Side-chain substitutions in a nanobody designed against Hhal_2103

The target was the UPF0102 protein Hhal_2103 from Gammaproteobacteria: MMAPQTTRNDPRQRGQEAEERARAYLEGQGLQTLARNFRTRRGEIDLIMADGGVTVFVEVRRRSHPGYGGATASVDRRKRQRLSRAASAWLARHPGWARFDVVATDGHEVHWVRDAFREES

The starting nanobody, numbered sequentially along its chain, was: QVQLVESGGGLVQPGGSLRLSCAASGFTISSSLMTWVRQAPGKGPEWIAVIGPDGNTPRTDSTKGRFTISRDNAKNTLYLQMTSLKPEDTALYYCAKGIALGSYFGYRGPGTQVTVSS

Predicted structure:
């Protein structure tokens, strides 16, 4: 029986691994997963979690440079707009209080930024 | 400039009905997530109803289908039809534009008072 080949540096697989690491980390912090890879015509959200009665929309980032937090957690205006549009679609079907978080991971460590940005344009 | 102005509140007996209005200016309500929220004295704000740009209007558990959100795009006006009113529905009702972050709102009106009492 031949051993399977070791995993290559596949961008799709690395992205899926980063999202799963973020999800598992957040569940370890007491959040509950509501949805993954929520897509609309106008935007996409990597993870949607519940933190008690608050809906948490999570942007997952990988390949963050360690030690330089503000730039790591930064989400540009275009991305914030797309996230807000998808969040609005979710909330139109699942109303509730909400926030936007960012989780950055390099495959070893997780950096979680709560309340990373507001919807305001 | 974004403005929201609620009207239609008042005193009503239990079991009665009211229709609240929210006149919007400075933006097109059909392009935004729009919400009715209520706040009773000494309590935090409570989501009542929501309508998205796609027109979807899910119910909240707190009203058990007694309240219906709608909009008239030609008048740029949001509505809340309330039926089978109960004393516990007594609150200040206001409409809001956008996503409510925690207990933080983007734009909202000053509200209209609904009082349900014998």
């Amino acid at each position: 029986m031949m051993a399977p080949q070791t995993t290559r540096n596949d961008p799709r697989q690395r992205g899926q691994e980063a999202e799963e690491r973020a999800r598992a980390y957040l569940e370890g912090q007491g959040l509950q997963t509501l949805a993954r890879n929520f897509r609309t015509r106008r935007g996409e959200i990597d993870l949607i979690m519940a933190d008690g009665g608050v809906t948490v929309f999570v942007e997952v980032r990988r390949r963050s440079h360690p030690g330089y937090g503000g730039a790591t957690a930064s989400v540009d205006r275009r991305k914030r707009q797309r996230l807000s549009r998808a969040a609005s679609a979710w909330l139109a079907r699942h109303p509730g209080w909400a926030r936007f978080d960012v989780v950055a991971t390099d495959g070893h460590e997780v950096h979680w930024v709560r309340d990373a940005f507001r919807e305001e344009s | 400039q974004v403005q929201l102005v609620e009207s239609g509140g008042g005193l009503v007996q239990p079991g009665g009905s009211l229709r609240l209005s929210c006149a919007a200016s400075g933006f097109t309500i059909s392009s935004s997530l729009m919400t009715w929220v209520r706040q009773a004295p000494g309590k935090g704000p409570e989501w009542i109803a929501v309508i998205g740009p796609d027109g979807n209007t899910p119910r909240t558990d707190s009203t058990k289908g007694r309240f219906t959100i709608s909009r008239d795009n030609a008048k740029n006006t949001l509505y809340l039809q309330m039926t089978s009113l109960k004393p516990e529905d007594t609150a200040l009702y206001y409409c809001a534009k956008g996503i409510a972050l925690g207990s933080y709102f983007g734009y909202r009106g000053p509200g209209t008072q609904v009082t349900v009492s014998s």

All structures and effects on binding were computed predictions, and none was measured.

The first variant, Y104D, replaced a CDR3 tyrosine that lay against the target's Arg118. Predicted binding was essentially unchanged, and the starting design remained the reference. Asp104 formed a salt bridge with the same arginine, suggesting that charge pairing could stand in for aromatic packing.

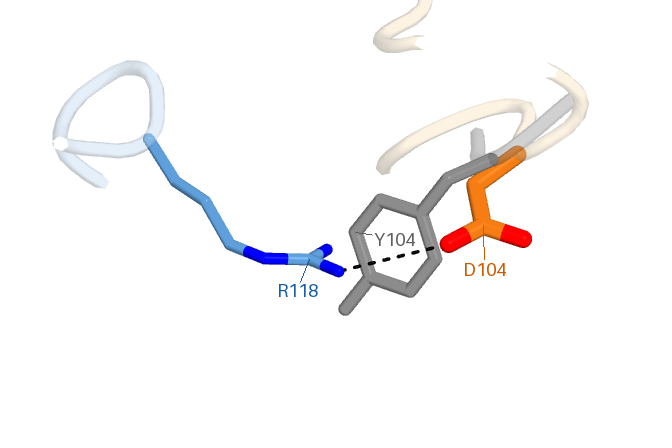
Y104D beside target Arg118, with the old side chain in gray, the new one in orange and the target in blue. Throughout, dashed lines are the polar contacts of just the one model drawn; the text goes by what most predictions agree on, which may be fewer bonds.

I99V shortened CDR3 residue Ile99, which contacted the target's Ser84, Ala87, Leu91, Phe100 and Glu119 and hydrogen-bonded to Glu119 through its backbone. The variant came out level in the prediction and was not kept. Valine preserved that bond and the Leu91 and Phe100 contacts, which may be the ones that mattered most.

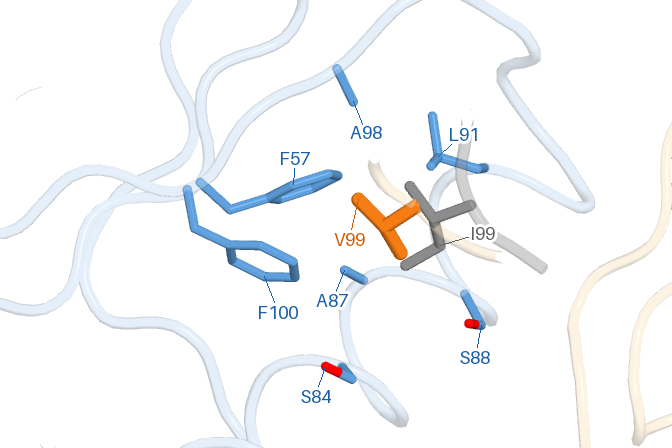
I99V among target Ser84, Ala87, Leu91 and Phe100.

In CDR1, L33M altered a leucine resting on the target's helical residues Ser88, Leu91 and Ala92. This variant was a poorer predicted binder. It could not be placed reliably on the target, but flexible methionine may have fitted the helix less well than branched leucine.

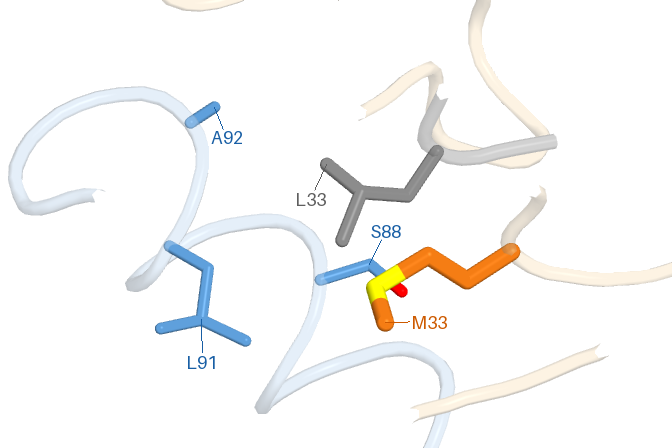
L33M beside target Ser88, Leu91 and Ala92.

I99R put arginine where isoleucine met the target's Ala87, Leu91 and Phe100. The substitution was expected to hurt. No dependable binding geometry emerged, although a long, charged side chain would plausibly suit this nonpolar patch poorly.

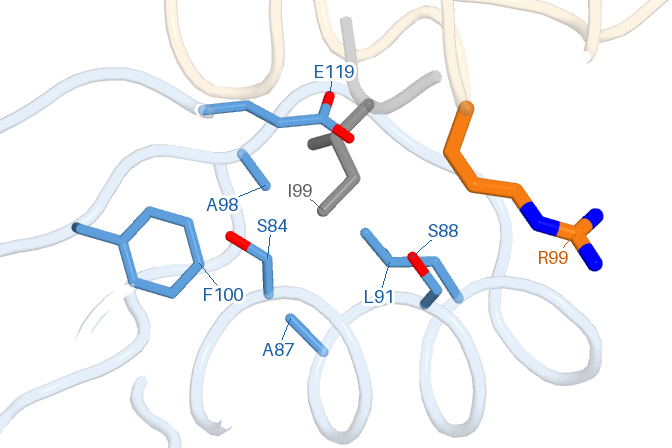
I99R among target Ala87, Leu91, Phe100 and Glu119.

G102P replaced a CDR3 glycine that only grazed the target's Trp97 and Ala98. It came out ahead in the prediction and became the reference. Proline made only marginal contact with target Val54 and Trp97, while the binder's Leu33 and Val50 lost their packing against Ala92 and Pro95, respectively. These contacts did not explain the gain, which may have come from a stiffer loop.

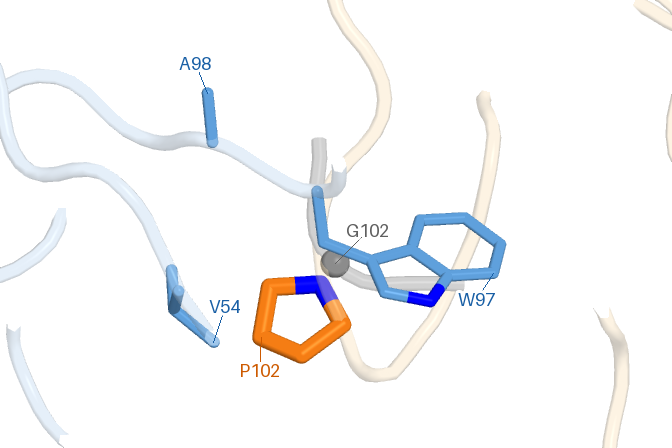
G102P near target Val54, Trp97 and Ala98.

In CDR2, P58I exchanged a proline lying against the target's Ala92, Arg93 and Pro95. The result was a far poorer predicted binder, with no trustworthy model of the complex. A bulky, branched side chain may have been hard to accommodate at the end of the target helix.

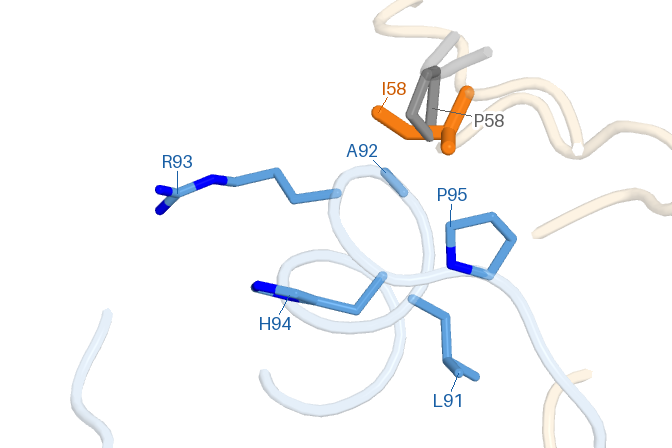
P58I beside target Ala92, Arg93 and Pro95.

N56L removed a CDR2 asparagine that touched the target's Ala92 and hydrogen-bonded to its backbone. It was expected to make little difference and was not adopted. Leucine merely brushed Ala92, so the hydrogen bond apparently contributed little.

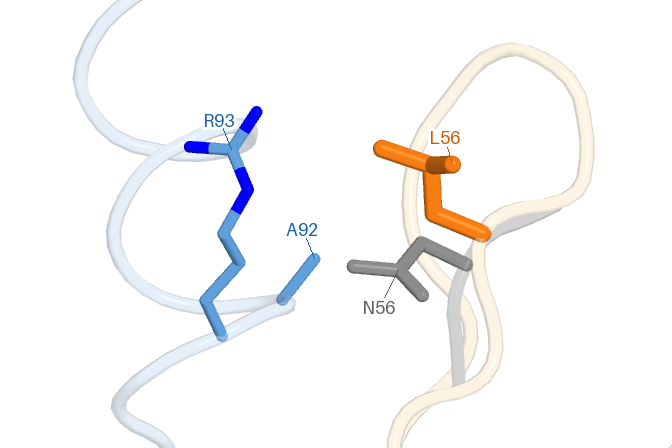
N56L near target Ala92 and Arg93.

I99G deleted the side chain that, in the current reference, met the target's Ala87, Leu91, Ala98 and Phe100. The variant came out far behind in the prediction. Its placement was uncertain, but glycine would probably leave this hydrophobic patch uncovered and loosen CDR3.

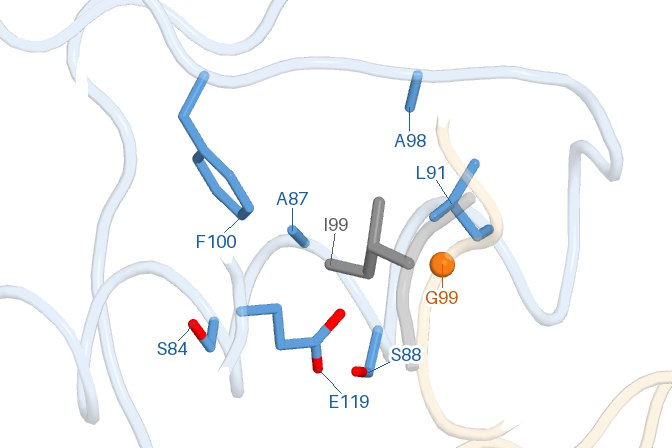
I99G among target Ala87, Leu91, Ala98 and Phe100.

I99L presented the same target residues with an isomer of isoleucine. It was expected to hurt binding, and no reliable arrangement was obtained. Since valine had been tolerated, the site seemed to prefer branching at the beta carbon, which leucine lacks.

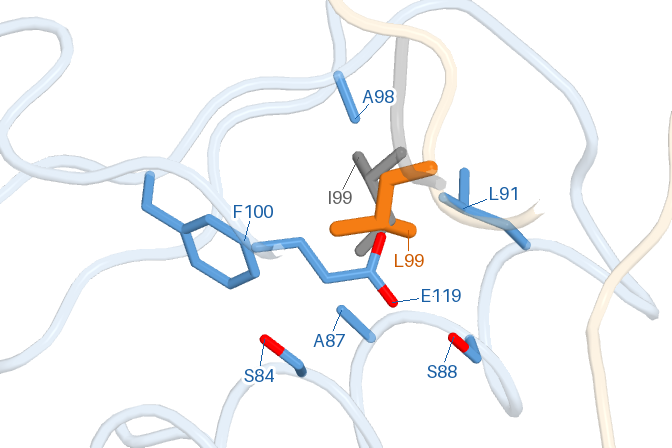
I99L among target Ala87, Leu91, Ala98 and Phe100.

L101I made the reverse exchange at a CDR3 leucine contacting the target's Arg99. Predicted binding held steady, and the reference was retained. Isoleucine also reached target Ala98 and Arg118, and the binder regained the Leu33 contact with Ala92 and a salt bridge from Asp54 to Arg93, while Ile99 lost its contact with Ala98. Broader contact thus brought no evident advantage.

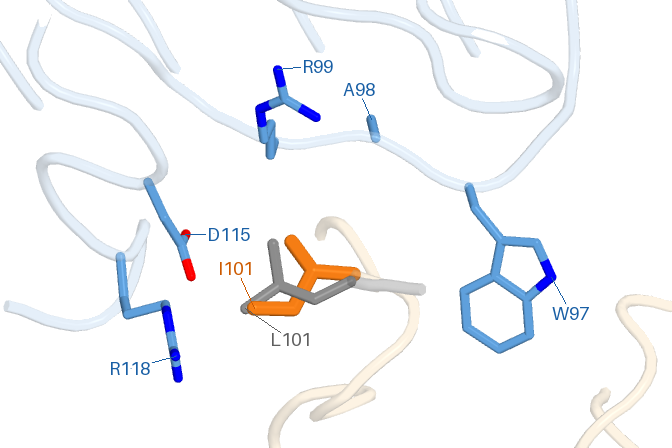
L101I beside target Ala98, Arg99 and Arg118.

I99T introduced a hydroxyl group where isoleucine faced the target's Ala87, Leu91, Ala98 and Phe100. This was a much poorer predicted binder, and its contacts could not be assigned with confidence. Threonine resembles valine in shape, so its polarity was the likely cause.

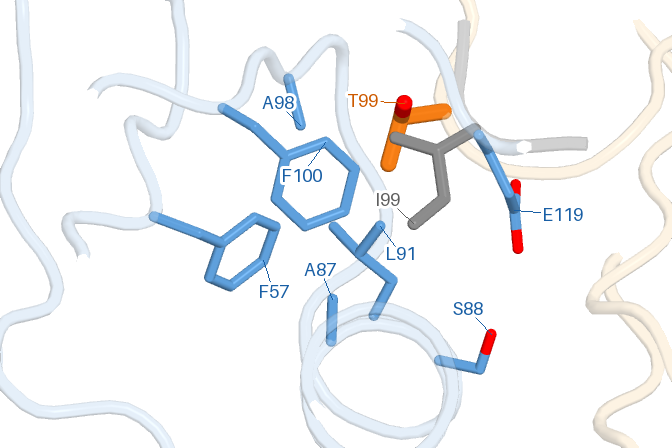
I99T among target Ala87, Leu91, Ala98 and Phe100.

V50N changed a CDR2 valine at the fringe of the target's Leu91, Ala92 and Pro95. The variant was about even in the prediction and was set aside. Asparagine stayed loosely near Leu91 and Pro95, and the binder's Pro58 lost contact with Arg93. So lightly engaged a position could apparently accept a polar group.

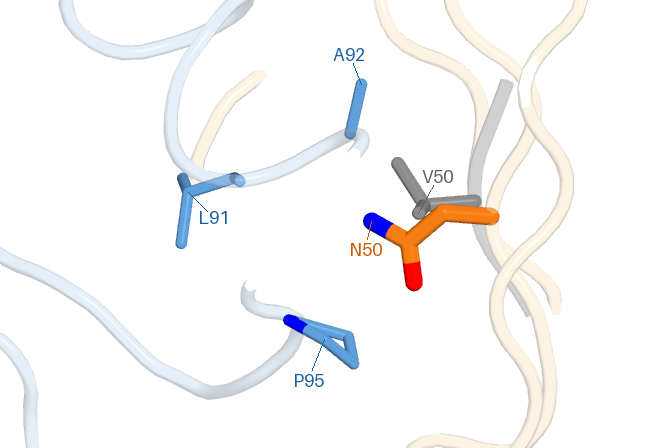
V50N near target Leu91, Ala92 and Pro95.

P58N substituted asparagine for the proline adjoining the target's Ala92, Arg93 and Pro95. It came out far ahead in the prediction and joined G102P in the reference. Asn58 kept the Pro95 contact, and the binder's Leu33 again met Ala92. These modest changes hardly explained so large a gain, but the contrast with isoleucine suggested that a compact polar group suited the helix end, where backbone carbonyls are often exposed.

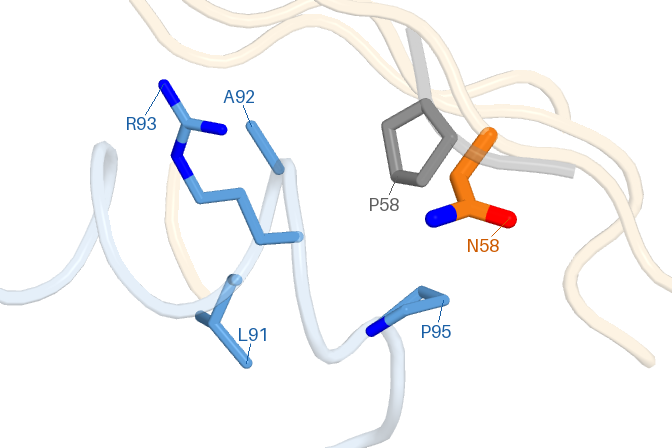
P58N beside target Ala92, Arg93 and Pro95.

G98N added a side chain to a CDR3 glycine in faint contact with the target's Glu119. The substitution was expected to hurt. Asn98 only skimmed target Ser88, and although the binder's Tyr107 gained a hydrogen bond to the Glu120 backbone, Ile99 lost its Ala87 contact and its bond to Glu119. The new side chain probably disturbed its neighbor's seating.

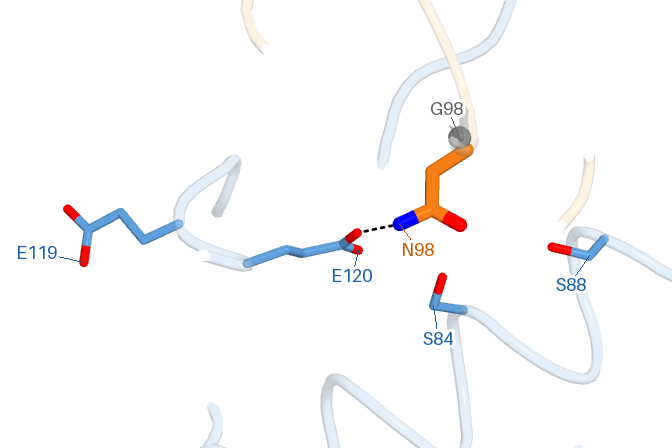
G98N near target Ser88, Glu119 and Glu120.

I99F placed an aromatic ring where isoleucine engaged the target's Ala87, Leu91, Ala98 and Phe100. It came out behind in the prediction. Phenylalanine retained only the Leu91 contact and the bond to Glu119, and the backbone hydrogen bond between binder Ala100 and target Ala98 disappeared. The ring was presumably too large for the site.

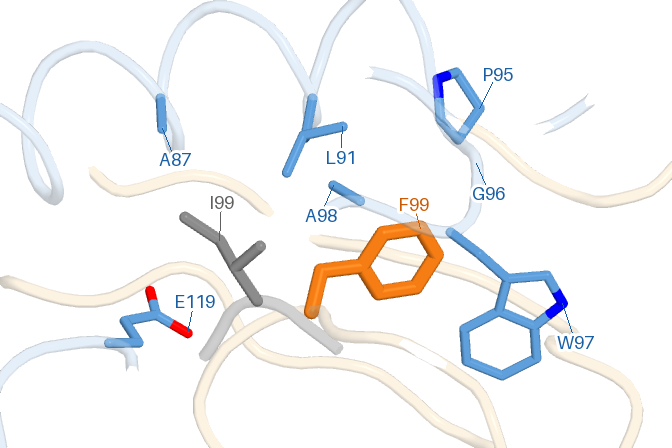
I99F among target Ala87, Leu91, Ala98 and Glu119.

A100L enlarged the CDR3 alanine that rested on the target's Trp97 and shared that backbone bond with Ala98. The variant was a better predicted binder and became the reference. Leucine preserved both interactions, and the binder's Ile99 gained contact with Ser84. The larger nonpolar side chain probably covered the tryptophan ring more fully.

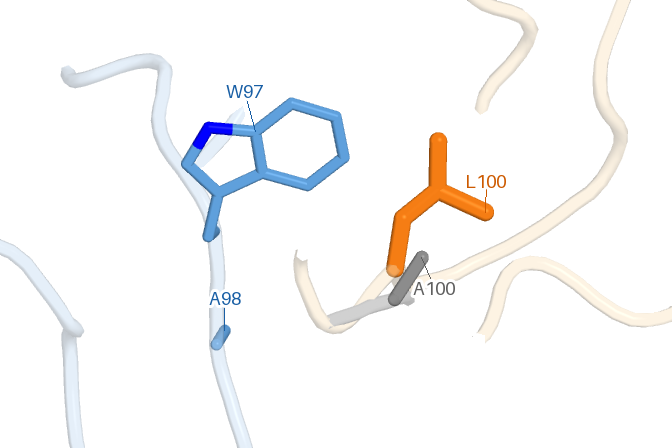
A100L beside target Trp97 and Ala98.

T57F replaced a CDR2 threonine that scarcely reached the target's Ala92. It was expected neither to help nor to hurt and was not carried forward. Phenylalanine remained equally peripheral, which probably explained the tolerance. Elsewhere, the binder's Tyr104 gained packing and a hydrogen bond with Glu120, while Ile99 lost its Ser84 contact.

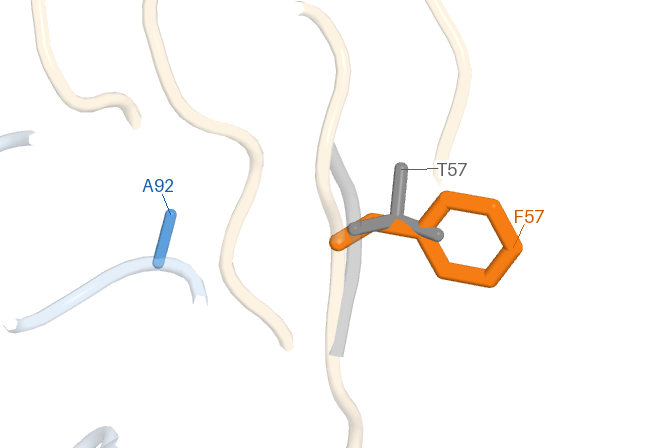
T57F near target Ala92.

G98Y put tyrosine in place of the glycine bordering the target's Glu119. It was expected to hurt greatly. Tyrosine settled against Glu119, but the binder's Ile99 lost its bond to that residue and its Ser84 contact, and Pro102 lost the packing it had by then acquired against Trp97. As with asparagine, added bulk appeared to displace the loop.

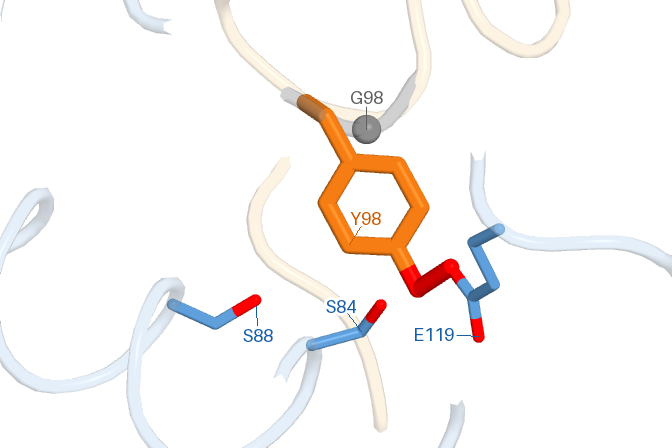
G98Y near target Ser84, Ser88 and Glu119.

The best design overall, P58N/A100L/G102P, was a far better predicted binder than the start and had a confidently modelled interface: QVQLVESGGGLVQPGGSLRLSCAASGFTISSSLMTWVRQAPGKGPEWIAVIGPDGNTNRTDSTKGRFTISRDNAKNTLYLQMTSLKPEDTALYYCAKGILLPSYFGYRGPGTQVTVSS

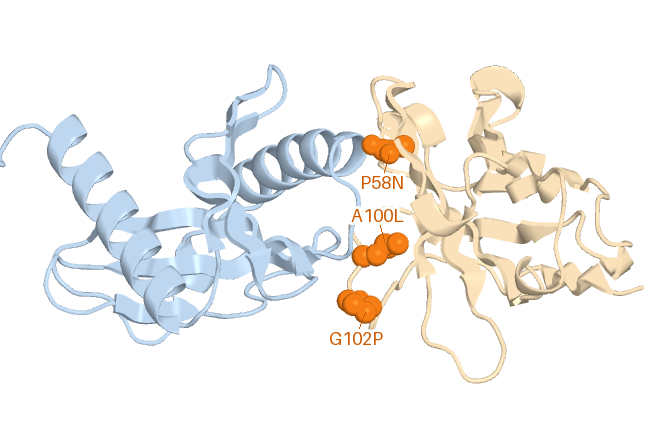
The final complex, with the target in pale blue, the binder in pale orange and the P58N/A100L/G102P side chains as orange spheres.

Taken together, the predictions favored a binder that covered two nonpolar areas of the target. The patch around Leu91 and Phe100 called for a hydrophobic, beta-branched residue at binder position 99, either isoleucine or valine, with Leu33 on the adjoining helix. The target's Trp97 was surrounded by framework residues Val37, Pro45 and Trp47 and by CDR3, where leucine was preferred at 100 and proline at 102. Backbone hydrogen bonds from binder residues 99 and 100 to target Glu119 and Ala98 appeared to hold this loop in place. At binder position 58 the predictions strongly favored asparagine, which in the final model hydrogen-bonded to the backbone of the target's Arg93.

Binder positions 50, 56, 57, 101 and 104 each tolerated the one substitution tried. The predictions argued against methionine at 33, isoleucine at 58, added bulk at Gly98, and a residue at 99 that was polar, charged, aromatic or without a beta branch.